# Designing a nanobody against Holliday junction resolvase

A tyrosine ends the chain of our target, Holliday junction resolvase, placing an aromatic ring at the tip of an acidic tail. That tail and the neighbouring helices and strands form the site for a nanobody. Every structure and outcome here is a computational prediction, not a measurement.

Target sequence: MSNKKIGNDFESEFCEILSKNGFWVHNLAQNQTGQPADVIAVRDGGSFLIDCKVCSTGRFQLKRIEENQQLAMQHWLDMGNDEAWFALKVNDEILMIPYRRLLYAKERQSILNIDEIYERGVLLEDWVDNDY

Starting nanobody: QVQLQESGGGLVQPGGSLRLSCTASESDLYFSSWGWYRQISGKERELVARIKSLGRQADYSDSVKGRFTITRDNTKNTVYLQMNSLKRGDTAVYYCNAEFWRYVRKKEIWGQGTQVTVSS

The two are predicted to dock like this:
Amino acid sequence: MSNKKIGNDFESEFCEILSKNGFWVHNLAQNQTGQPADVIAVRDGGSFLIDCKVCSTGRFQLKRIEENQQLAMQHWLDMGNDEAWFALKVNDEILMIPYRRLLYAKERQSILNIDEIYERGVLLEDWVDNDY
Amino acid sequence: QVQLQESGGGLVQPGGSLRLSCTASESDLYFSSWGWYRQISGKERELVARIKSLGRQADYSDSVKGRFTITRDNTKNTVYLQMNSLKRGDTAVYYCNAEFWRYVRKKEIWGQGTQVTVSS
């Protein structure tokens, strides 16, 4: 199974979970190639720009945050949004990690190990229940 | 240890304005809730204003709505409380409070408090 198919399956799973939790959600990865982010979602007046990554090894190579994604997410923040997010699939769990936390780490190291991922992430089930 | 540093309190006349600031000691944190409580002498600590959502949703107590504005600057790791049209009843110690996630657990921290006194 190709990395693209694995990523597309996760993106679809992620969007289904958000939709079931009352988000208006649009999967950008399914509609166009070369998109700098995979998902846009809205709930309760909050807007969320989200990129999805599968972490099969339990380690996250920070170079996977590509330059076009950084530019897009920085522009998203410059337009007045509070944060942008990465959804990481690891150990059959989904962790939401703020873009700024990943960018901060990328400036200082090349990899997040499993403990560092869990330190920075919010479980999706908690993330959807939080009053953002 | 994450600490919150408050500033901006002081003495002001009724009808005056003050701006409180609260800066977190670590820049690599995401605060899911960040705001201000106050303790009026002889009373329990009460919510004043809290910003919770990425869409900048803010909760205000009824007693401060329209007079106080909370804002959040994630690039400066700071939350501000703009207090306008201050009344004697706003005299209190104001505490910064934040909630953040670490190791998939929600943590809560408090600042040391800053005195606001509204007096002629």

Numbering is sequential along each chain, without an antibody scheme. Every change is made in the binder, within its recognition loops (CDR1, CDR2 and CDR3), and each design builds on the running best, initially the starting nanobody.

Design 1. Problem: In CDR1, Ser27 grazes the target's Tyr104, while the binder's Asp28 rests against that ring and makes a salt bridge and a backbone hydrogen bond with target Arg101. Would Ser27Gly with Asp28Gly make the binder better? Solution: Probably not; it looks worse and is dropped. No reliable pose emerges. Lost charge pairing or a floppier loop could be responsible.

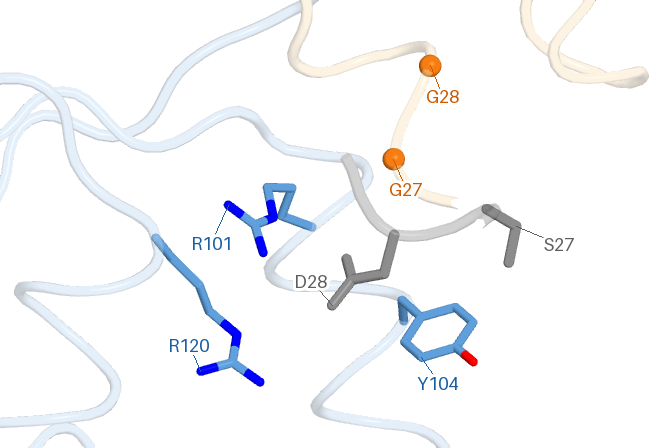
Ser27Gly and Asp28Gly overlaid on the earlier pose, with old side chains gray, new ones orange, and target Arg101, Tyr104 and Arg120 blue. These views use one predicted model apiece and draw its polar contacts as dashes; a bond that most other predictions lack is treated as absent in the text.

Design 2. Problem: Tyr30 in CDR1 lies against target Glu83, Trp85 and Pro98. Lys52 in CDR2 pairs with target Asp131 and touches the terminal Tyr132. Are Tyr30Ser and Lys52Phe expected to increase affinity? Solution: No; a decrease is expected, and neither is kept. The binder cannot be placed with confidence. Losing either the ring at 30 or the charge at 52 might explain it.

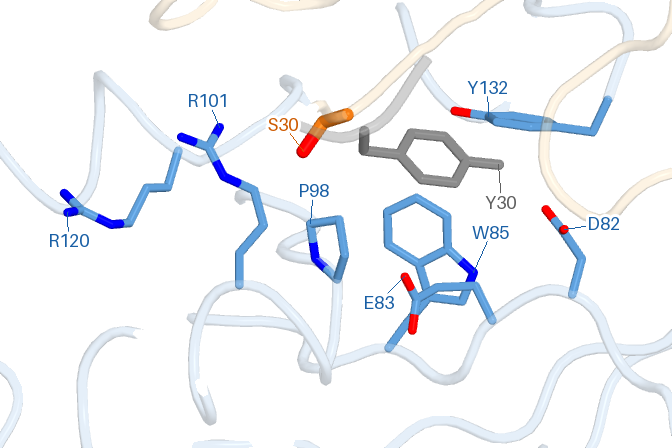
Tyr30Ser overlaid on the earlier pose, near target Glu83, Trp85 and Pro98.

Design 3. Problem: In CDR2, Lys52 holds the target's Asp131 and Tyr132, while binder Arg56 only brushes target Gly80. How would you characterise the effect of Lys52Arg with Arg56Pro? Solution: Neutral: predicted binding is about the same, so the running best stands. Arg52 keeps the salt bridge and hydrogen-bonds to the backbone of target Tyr132, Pro56 skims target Asp44, and binder Val104 gains contact with target Tyr118. Arginine plausibly does lysine's job, and position 56 has little to lose in this pose.

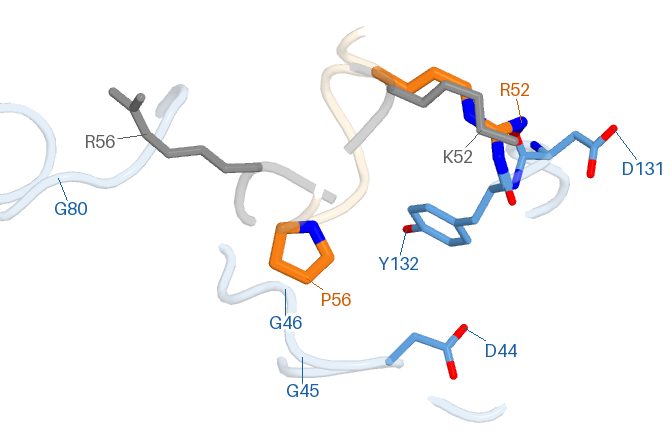
Lys52Arg and Arg56Pro with target Asp44, Gly80, Asp131 and Tyr132.

Design 4. Problem: Tyr30Ala removes the CDR1 ring that meets target Glu83, Trp85 and Pro98. Does it reduce affinity? Solution: Yes, predicted affinity seems to decrease, and tyrosine stays. The variant has no dependable pose. A methyl group is probably too small to cover the tryptophan and proline surface.

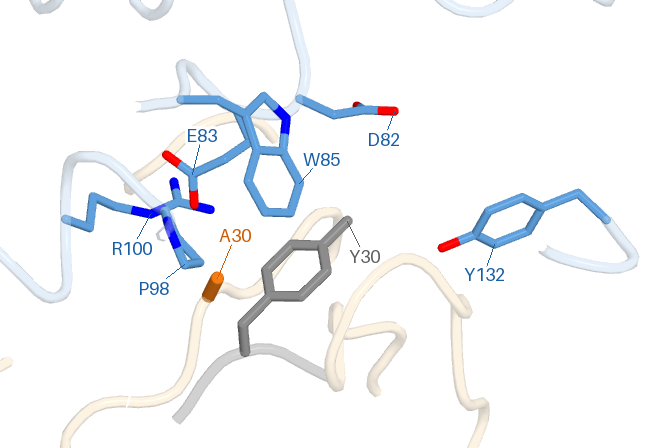
Tyr30Ala with target Glu83, Trp85 and Pro98.

Design 5. Problem: Leu29 in CDR1 makes only glancing contact with target Arg101. Would Leu29Ile make the binder better? Solution: Probably, yes, and by a wide margin; this becomes the running best. Ile29 touches the same arginine just as lightly, and binder Leu54 loses contact with target Phe48, so the contacts do not explain the gain. Branching nearer the backbone may help shape the loop.

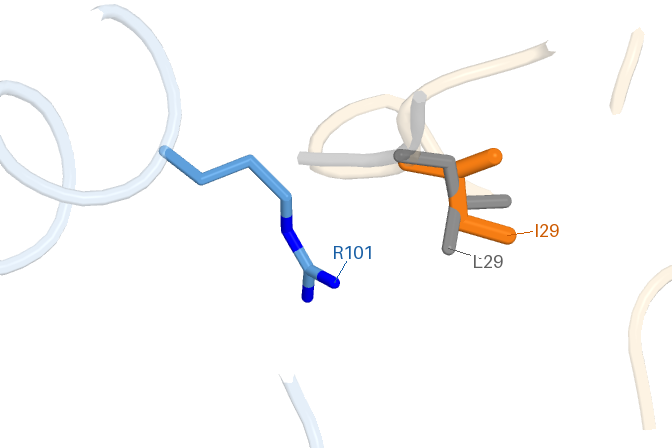
Leu29Ile beside target Arg101.

Design 6. Problem: Ser53 in CDR2 sits against target Asp82. Is Ser53Gly expected to increase affinity? Solution: No; a decrease is expected, and the design is set aside. Glycine hardly reaches the aspartate. In this version of the loop, serine may supply a small but useful contact.

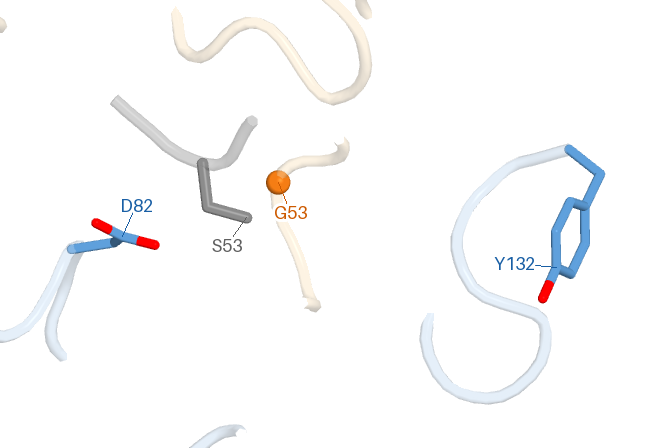
Ser53Gly with target Asp82 and Tyr132.

Design 7. Problem: Arg102 in CDR3 lies along target Glu119 and forms a salt bridge with it. What is the effect of Arg102Tyr? Solution: Strongly unfavourable: predicted binding suffers badly, so arginine stays. No convincing pose is found. The likely cost is the positive charge that complements the glutamate.

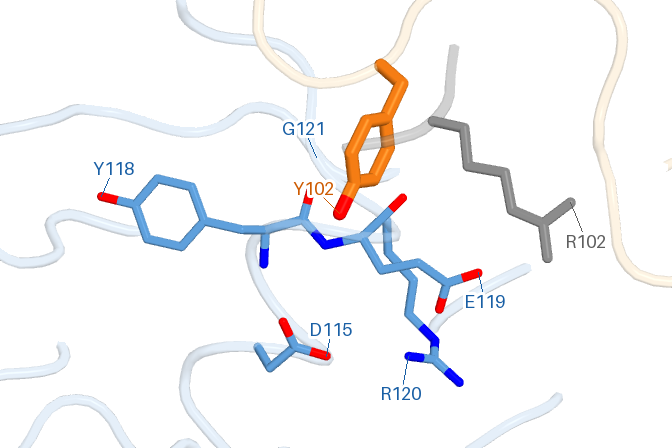
Arg102Tyr overlaid on the earlier pose, near target Asp115, Glu119 and Arg120.

Design 8. Problem: Tyr103 in CDR3 also leans on target Glu119, and their backbones share a hydrogen bond. Does Tyr103Arg reduce affinity? Solution: Yes, modelled affinity falls sharply, and the change is dropped. Arginine still touches the glutamate and adds a salt bridge, but the backbone bond disappears. The new charge pair seems a poor trade for that alignment of the chains.

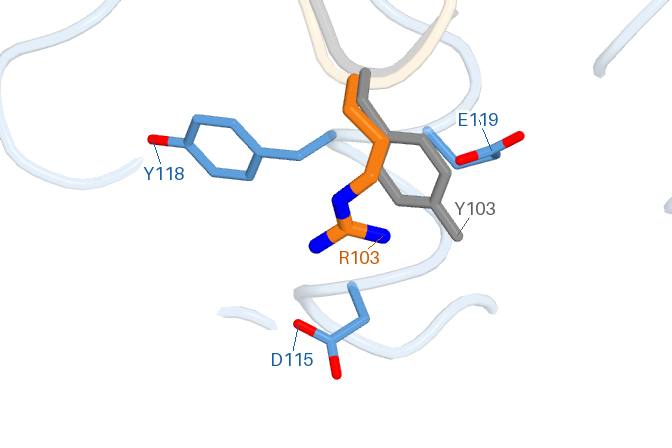
Tyr103Arg with target Asp115, Tyr118 and Glu119.

Design 9. Problem: Ser32 in CDR1 has no steady partner, while Trp101 in CDR3 covers target Val122 and Asp126. Would Ser32His with Trp101Gly make the binder better? Solution: Probably not; it looks far worse, and both are discarded. The pose becomes uncertain. Losing the large indole ring is the obvious suspect, though histidine could contribute.

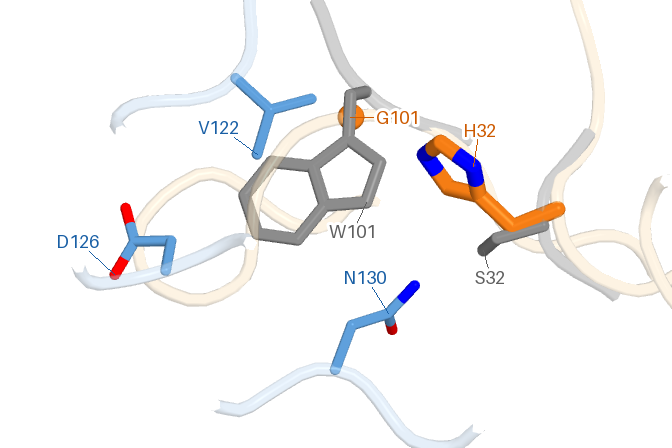
Trp101Gly and Ser32His overlaid on the earlier pose, near target Val122, Asp126 and Asn130.

Design 10. Problem: In CDR2, Leu54 brushes target Asp82 and Arg100, and binder Gln57 grazes target Gly45 and Tyr132. Are Leu54Gly and Gln57Lys expected to increase affinity? Solution: Yes, an increase is expected, and both join the running best. Gly54 lightly touches target Asp82 and Tyr132, while binder Lys57 finds no lasting partner, so contacts offer little explanation. Less bulk, or more positive charge near an acidic surface, might help.

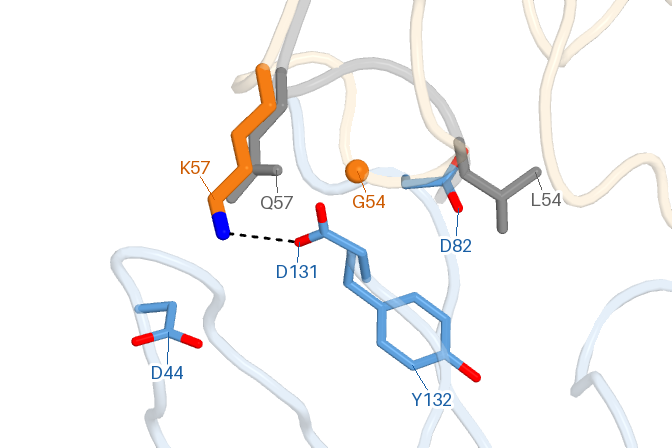
Leu54Gly and Gln57Lys, with the old binder overlaid on the new pose, near target Asp82, Asp131 and Tyr132.

Design 11. Problem: Ser27 in CDR1 just reaches target Tyr104. How does Ser27Gly alone affect binding? Solution: Unfavourably: computed binding suffers, and serine stays. Glycine has no steady contact, although binder Ser32 now meets target Tyr132. With so little contact lost, extra loop flexibility is a plausible cause.

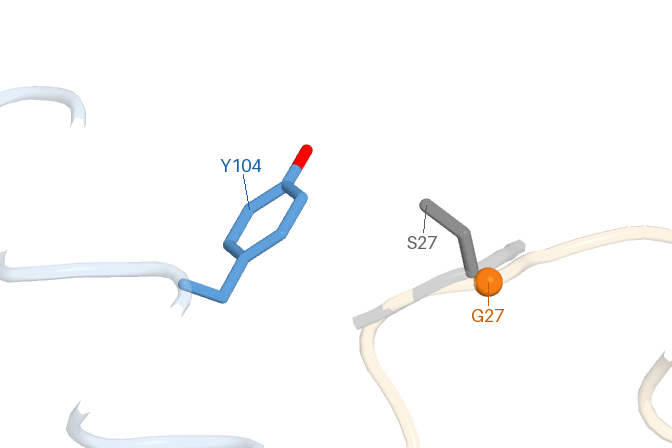
Ser27Gly beside target Tyr104.

Design 12. Problem: With CDR2 altered, the binder's Tyr103 still rests on target Glu119 and bonds to its backbone. Does Tyr103Arg reduce affinity in this setting? Solution: Yes, predicted affinity again drops steeply, and tyrosine is retained. Once more a salt bridge appears and the backbone bond vanishes, supporting the idea that geometry matters more than charge here.

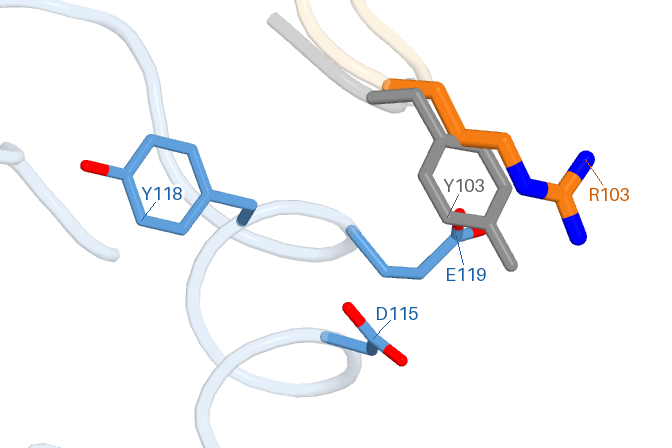
Tyr103Arg near target Asp115, Tyr118 and Glu119.

Design 13. Problem: Trp101 in CDR3 spans target Val122 and Asp126. Would Trp101Phe make the binder better? Solution: Probably not; it looks worse and is not kept. Phenylalanine retains both partners and adds target Asn130, which also hydrogen-bonds to binder Lys106. The binder's Tyr30 and Ser32 reach target Tyr132 too. These gains do not explain the decline; perhaps the broader indole simply fits the surface more closely.

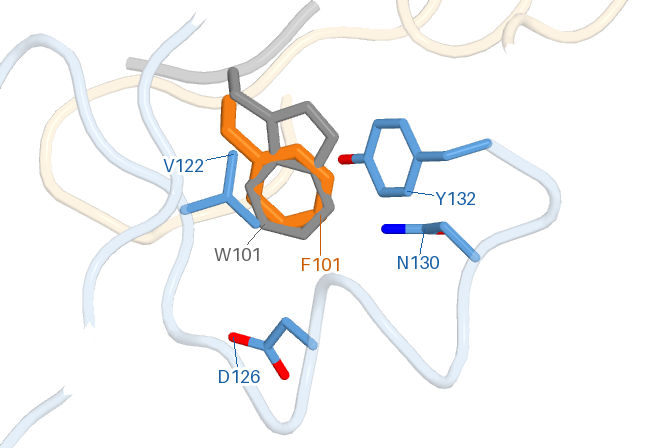
Trp101Phe with target Val122, Asp126, Asn130 and Tyr132.

Design 14. Problem: Ser32 in CDR1 lacks a steady contact, and Ser53 in CDR2 now only skims target Asp82 and Tyr132. Are Ser32Asp and Ser53Gly expected to increase affinity? Solution: Yes, an increase is expected, and both enter the running best. Binder Asp32 and Lys106 each hydrogen-bond to target Asn130, while binder Gly53 keeps serine's light contacts. Binder Tyr30 gains target Tyr132, and binder Lys52 trades its salt bridge with target Asp131 for a bond to that residue's backbone. This network around the tail may explain the gain. Ser53Gly alone fared worse earlier, but in a different loop, so neither change can take sole credit.

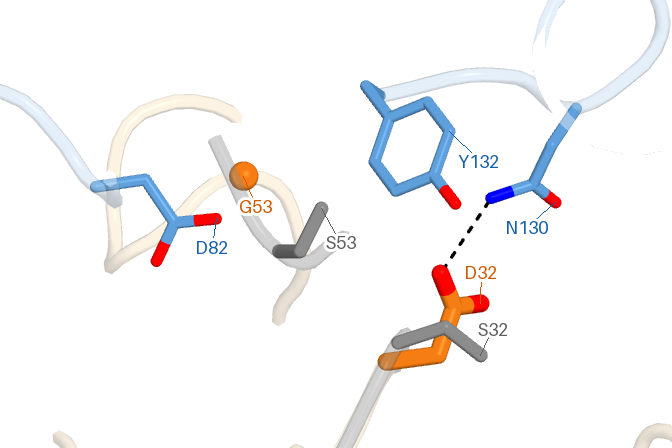
Ser32Asp and Ser53Gly with target Asp82, Asn130 and Tyr132.

Design 15. Problem: Lys57 in CDR2 now forms a salt bridge with target Asp131 and lies against target Tyr132, bonding to its backbone. Arg102 in CDR3 pairs with target Glu119, close to the target's like-charged Arg101. What is the effect of Lys57Arg with Arg102Tyr? Solution: Unfavourable: predicted binding suffers, and neither is kept. Arg57 retains the salt bridge but lets go of the terminal tyrosine, binder Tyr102 replaces its charge pair with a hydrogen bond, and binder Lys52 loses its bond to the target backbone. Either change could be at fault, though Arg102Tyr has already fared badly alone.

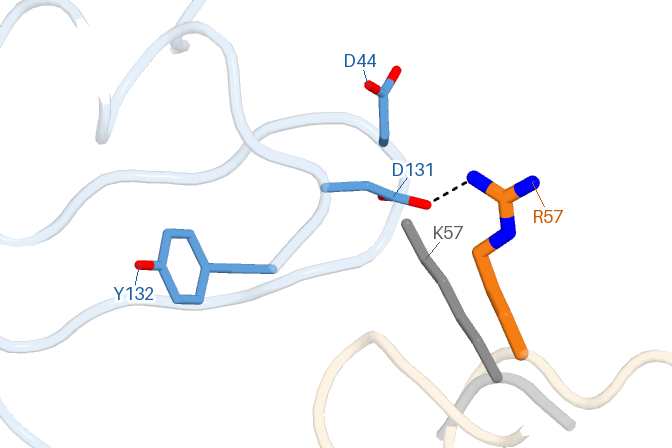
Lys57Arg with target Asp44, Asp131 and Tyr132.

Design 16. Problem: Neither Trp34 in CDR1 nor Arg105 in CDR3 consistently touches the target. Do Trp34Phe and Arg105Lys reduce affinity? Solution: No, modelled affinity seems steady, and the running best stands. Neither new residue finds a partner, although binder Trp101 reaches target Asn130 and binder Val104 pairs backbones with target Gly121. Conservative changes away from the contact surface probably disturb little.

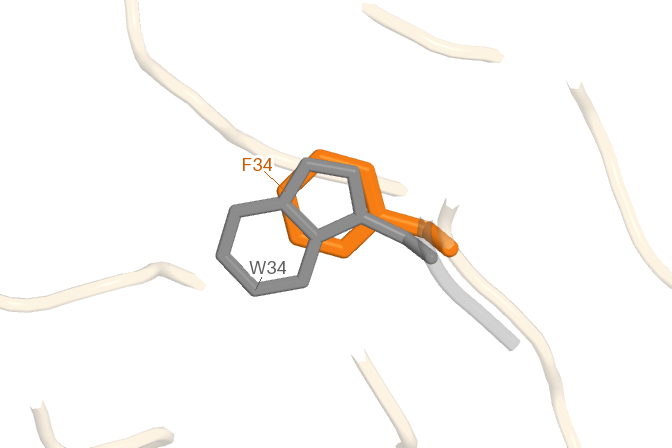
Trp34Phe, with no target residue near enough to draw.

Design 17. Problem: Arg56 in CDR2 now lies over target Gly45 and Gly46 and hydrogen-bonds to the backbone of target Tyr132. Would Arg56Ser make the binder better? Solution: Probably not; it looks far worse, so arginine stays. Serine holds no steady contact, and binder Tyr30 loses the terminal tyrosine. New bonds from binder Lys57 and Asn74 to the target backbone at Asp44 and Asp82 apparently cannot compensate. Proline was tolerated here in design 3, presumably because arginine's long reach was then scarcely used.

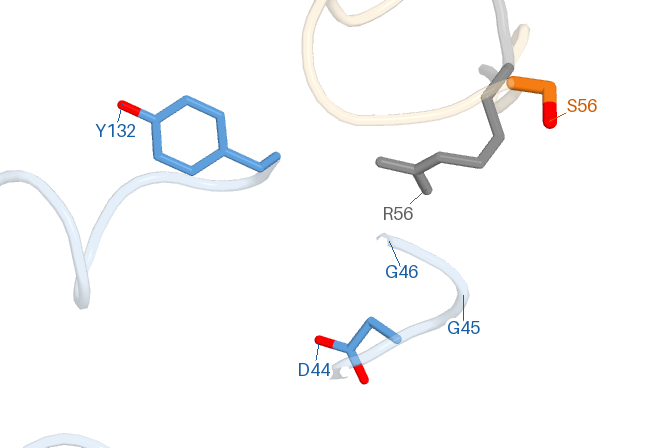
Arg56Ser with target Asp44, Gly45, Gly46 and Tyr132.

Design 18. Problem: Asp28 in CDR1 forms salt bridges with target Arg101 and Arg120, makes a backbone hydrogen bond with the former and rests on target Tyr104. Binder Ile29 grazes target Arg101. Are Asp28Asn and Ile29Leu expected to increase affinity? Solution: No; a decrease is expected, and both are dropped. The salt bridges vanish while the other contacts survive. Lost charge is a likely factor, but this design also undoes the helpful Leu29Ile, so the causes cannot be separated.

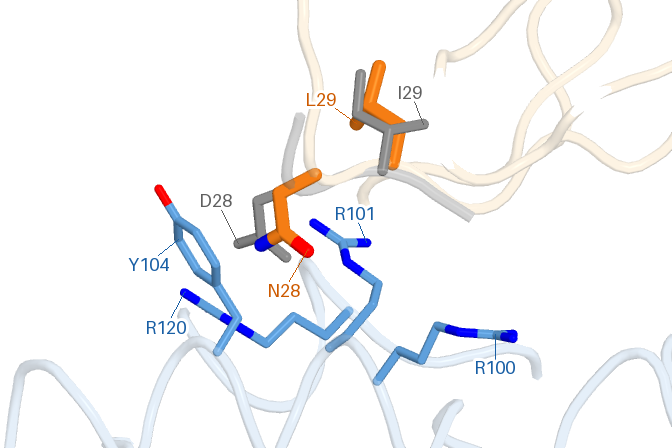
Asp28Asn and Ile29Leu with target Arg101, Tyr104 and Arg120.

The overall best is design 14, which carries Leu29Ile, Ser32Asp, Ser53Gly, Leu54Gly and Gln57Lys. It is predicted to bind far better than the starting nanobody, with a confidently modelled interface.

Final nanobody: QVQLQESGGGLVQPGGSLRLSCTASESDIYFDSWGWYRQISGKERELVARIKGGGRKADYSDSVKGRFTITRDNTKNTVYLQMNSLKRGDTAVYYCNAEFWRYVRKKEIWGQGTQVTVSS

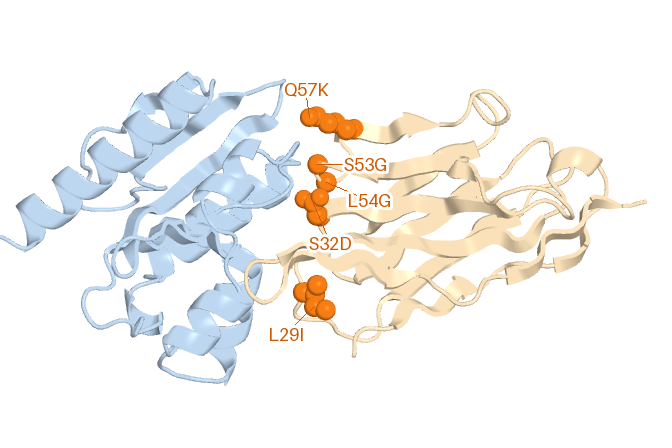
The whole final complex, with the target pale blue, the binder pale orange and side chains that differ from the start as orange spheres.

So what does this target want? The predictions favour aromatic side chains at three binder positions: tyrosine at 30 against target Trp85 and Pro98, tryptophan at 101 over target Val122 and Asp126, and tyrosine at 103, paired backbone to backbone with target Glu119. They also favour matched charges, with arginine at 102 facing that glutamate and, less certainly, aspartate at 28 facing target Arg101 and Arg120.

Around the target's tail, from Asn130 to Tyr132, the favoured design offers hydrogen bonds from the binder's Asp32 and its long, basic Lys52, Arg56, Lys57 and Lys106. Isoleucine at 29 and serine at 27 are preferred despite little contact, while the glycines at 53 and 54 are supported only as parts of paired changes.

The predictions argue against shrinking the rings at 30 and 101, putting glycine at 27, replacing arginine with tyrosine at 102, or shortening Arg56 once it is engaged. They also disfavour arginine at 103, where a tempting salt bridge comes at the cost of a backbone hydrogen bond.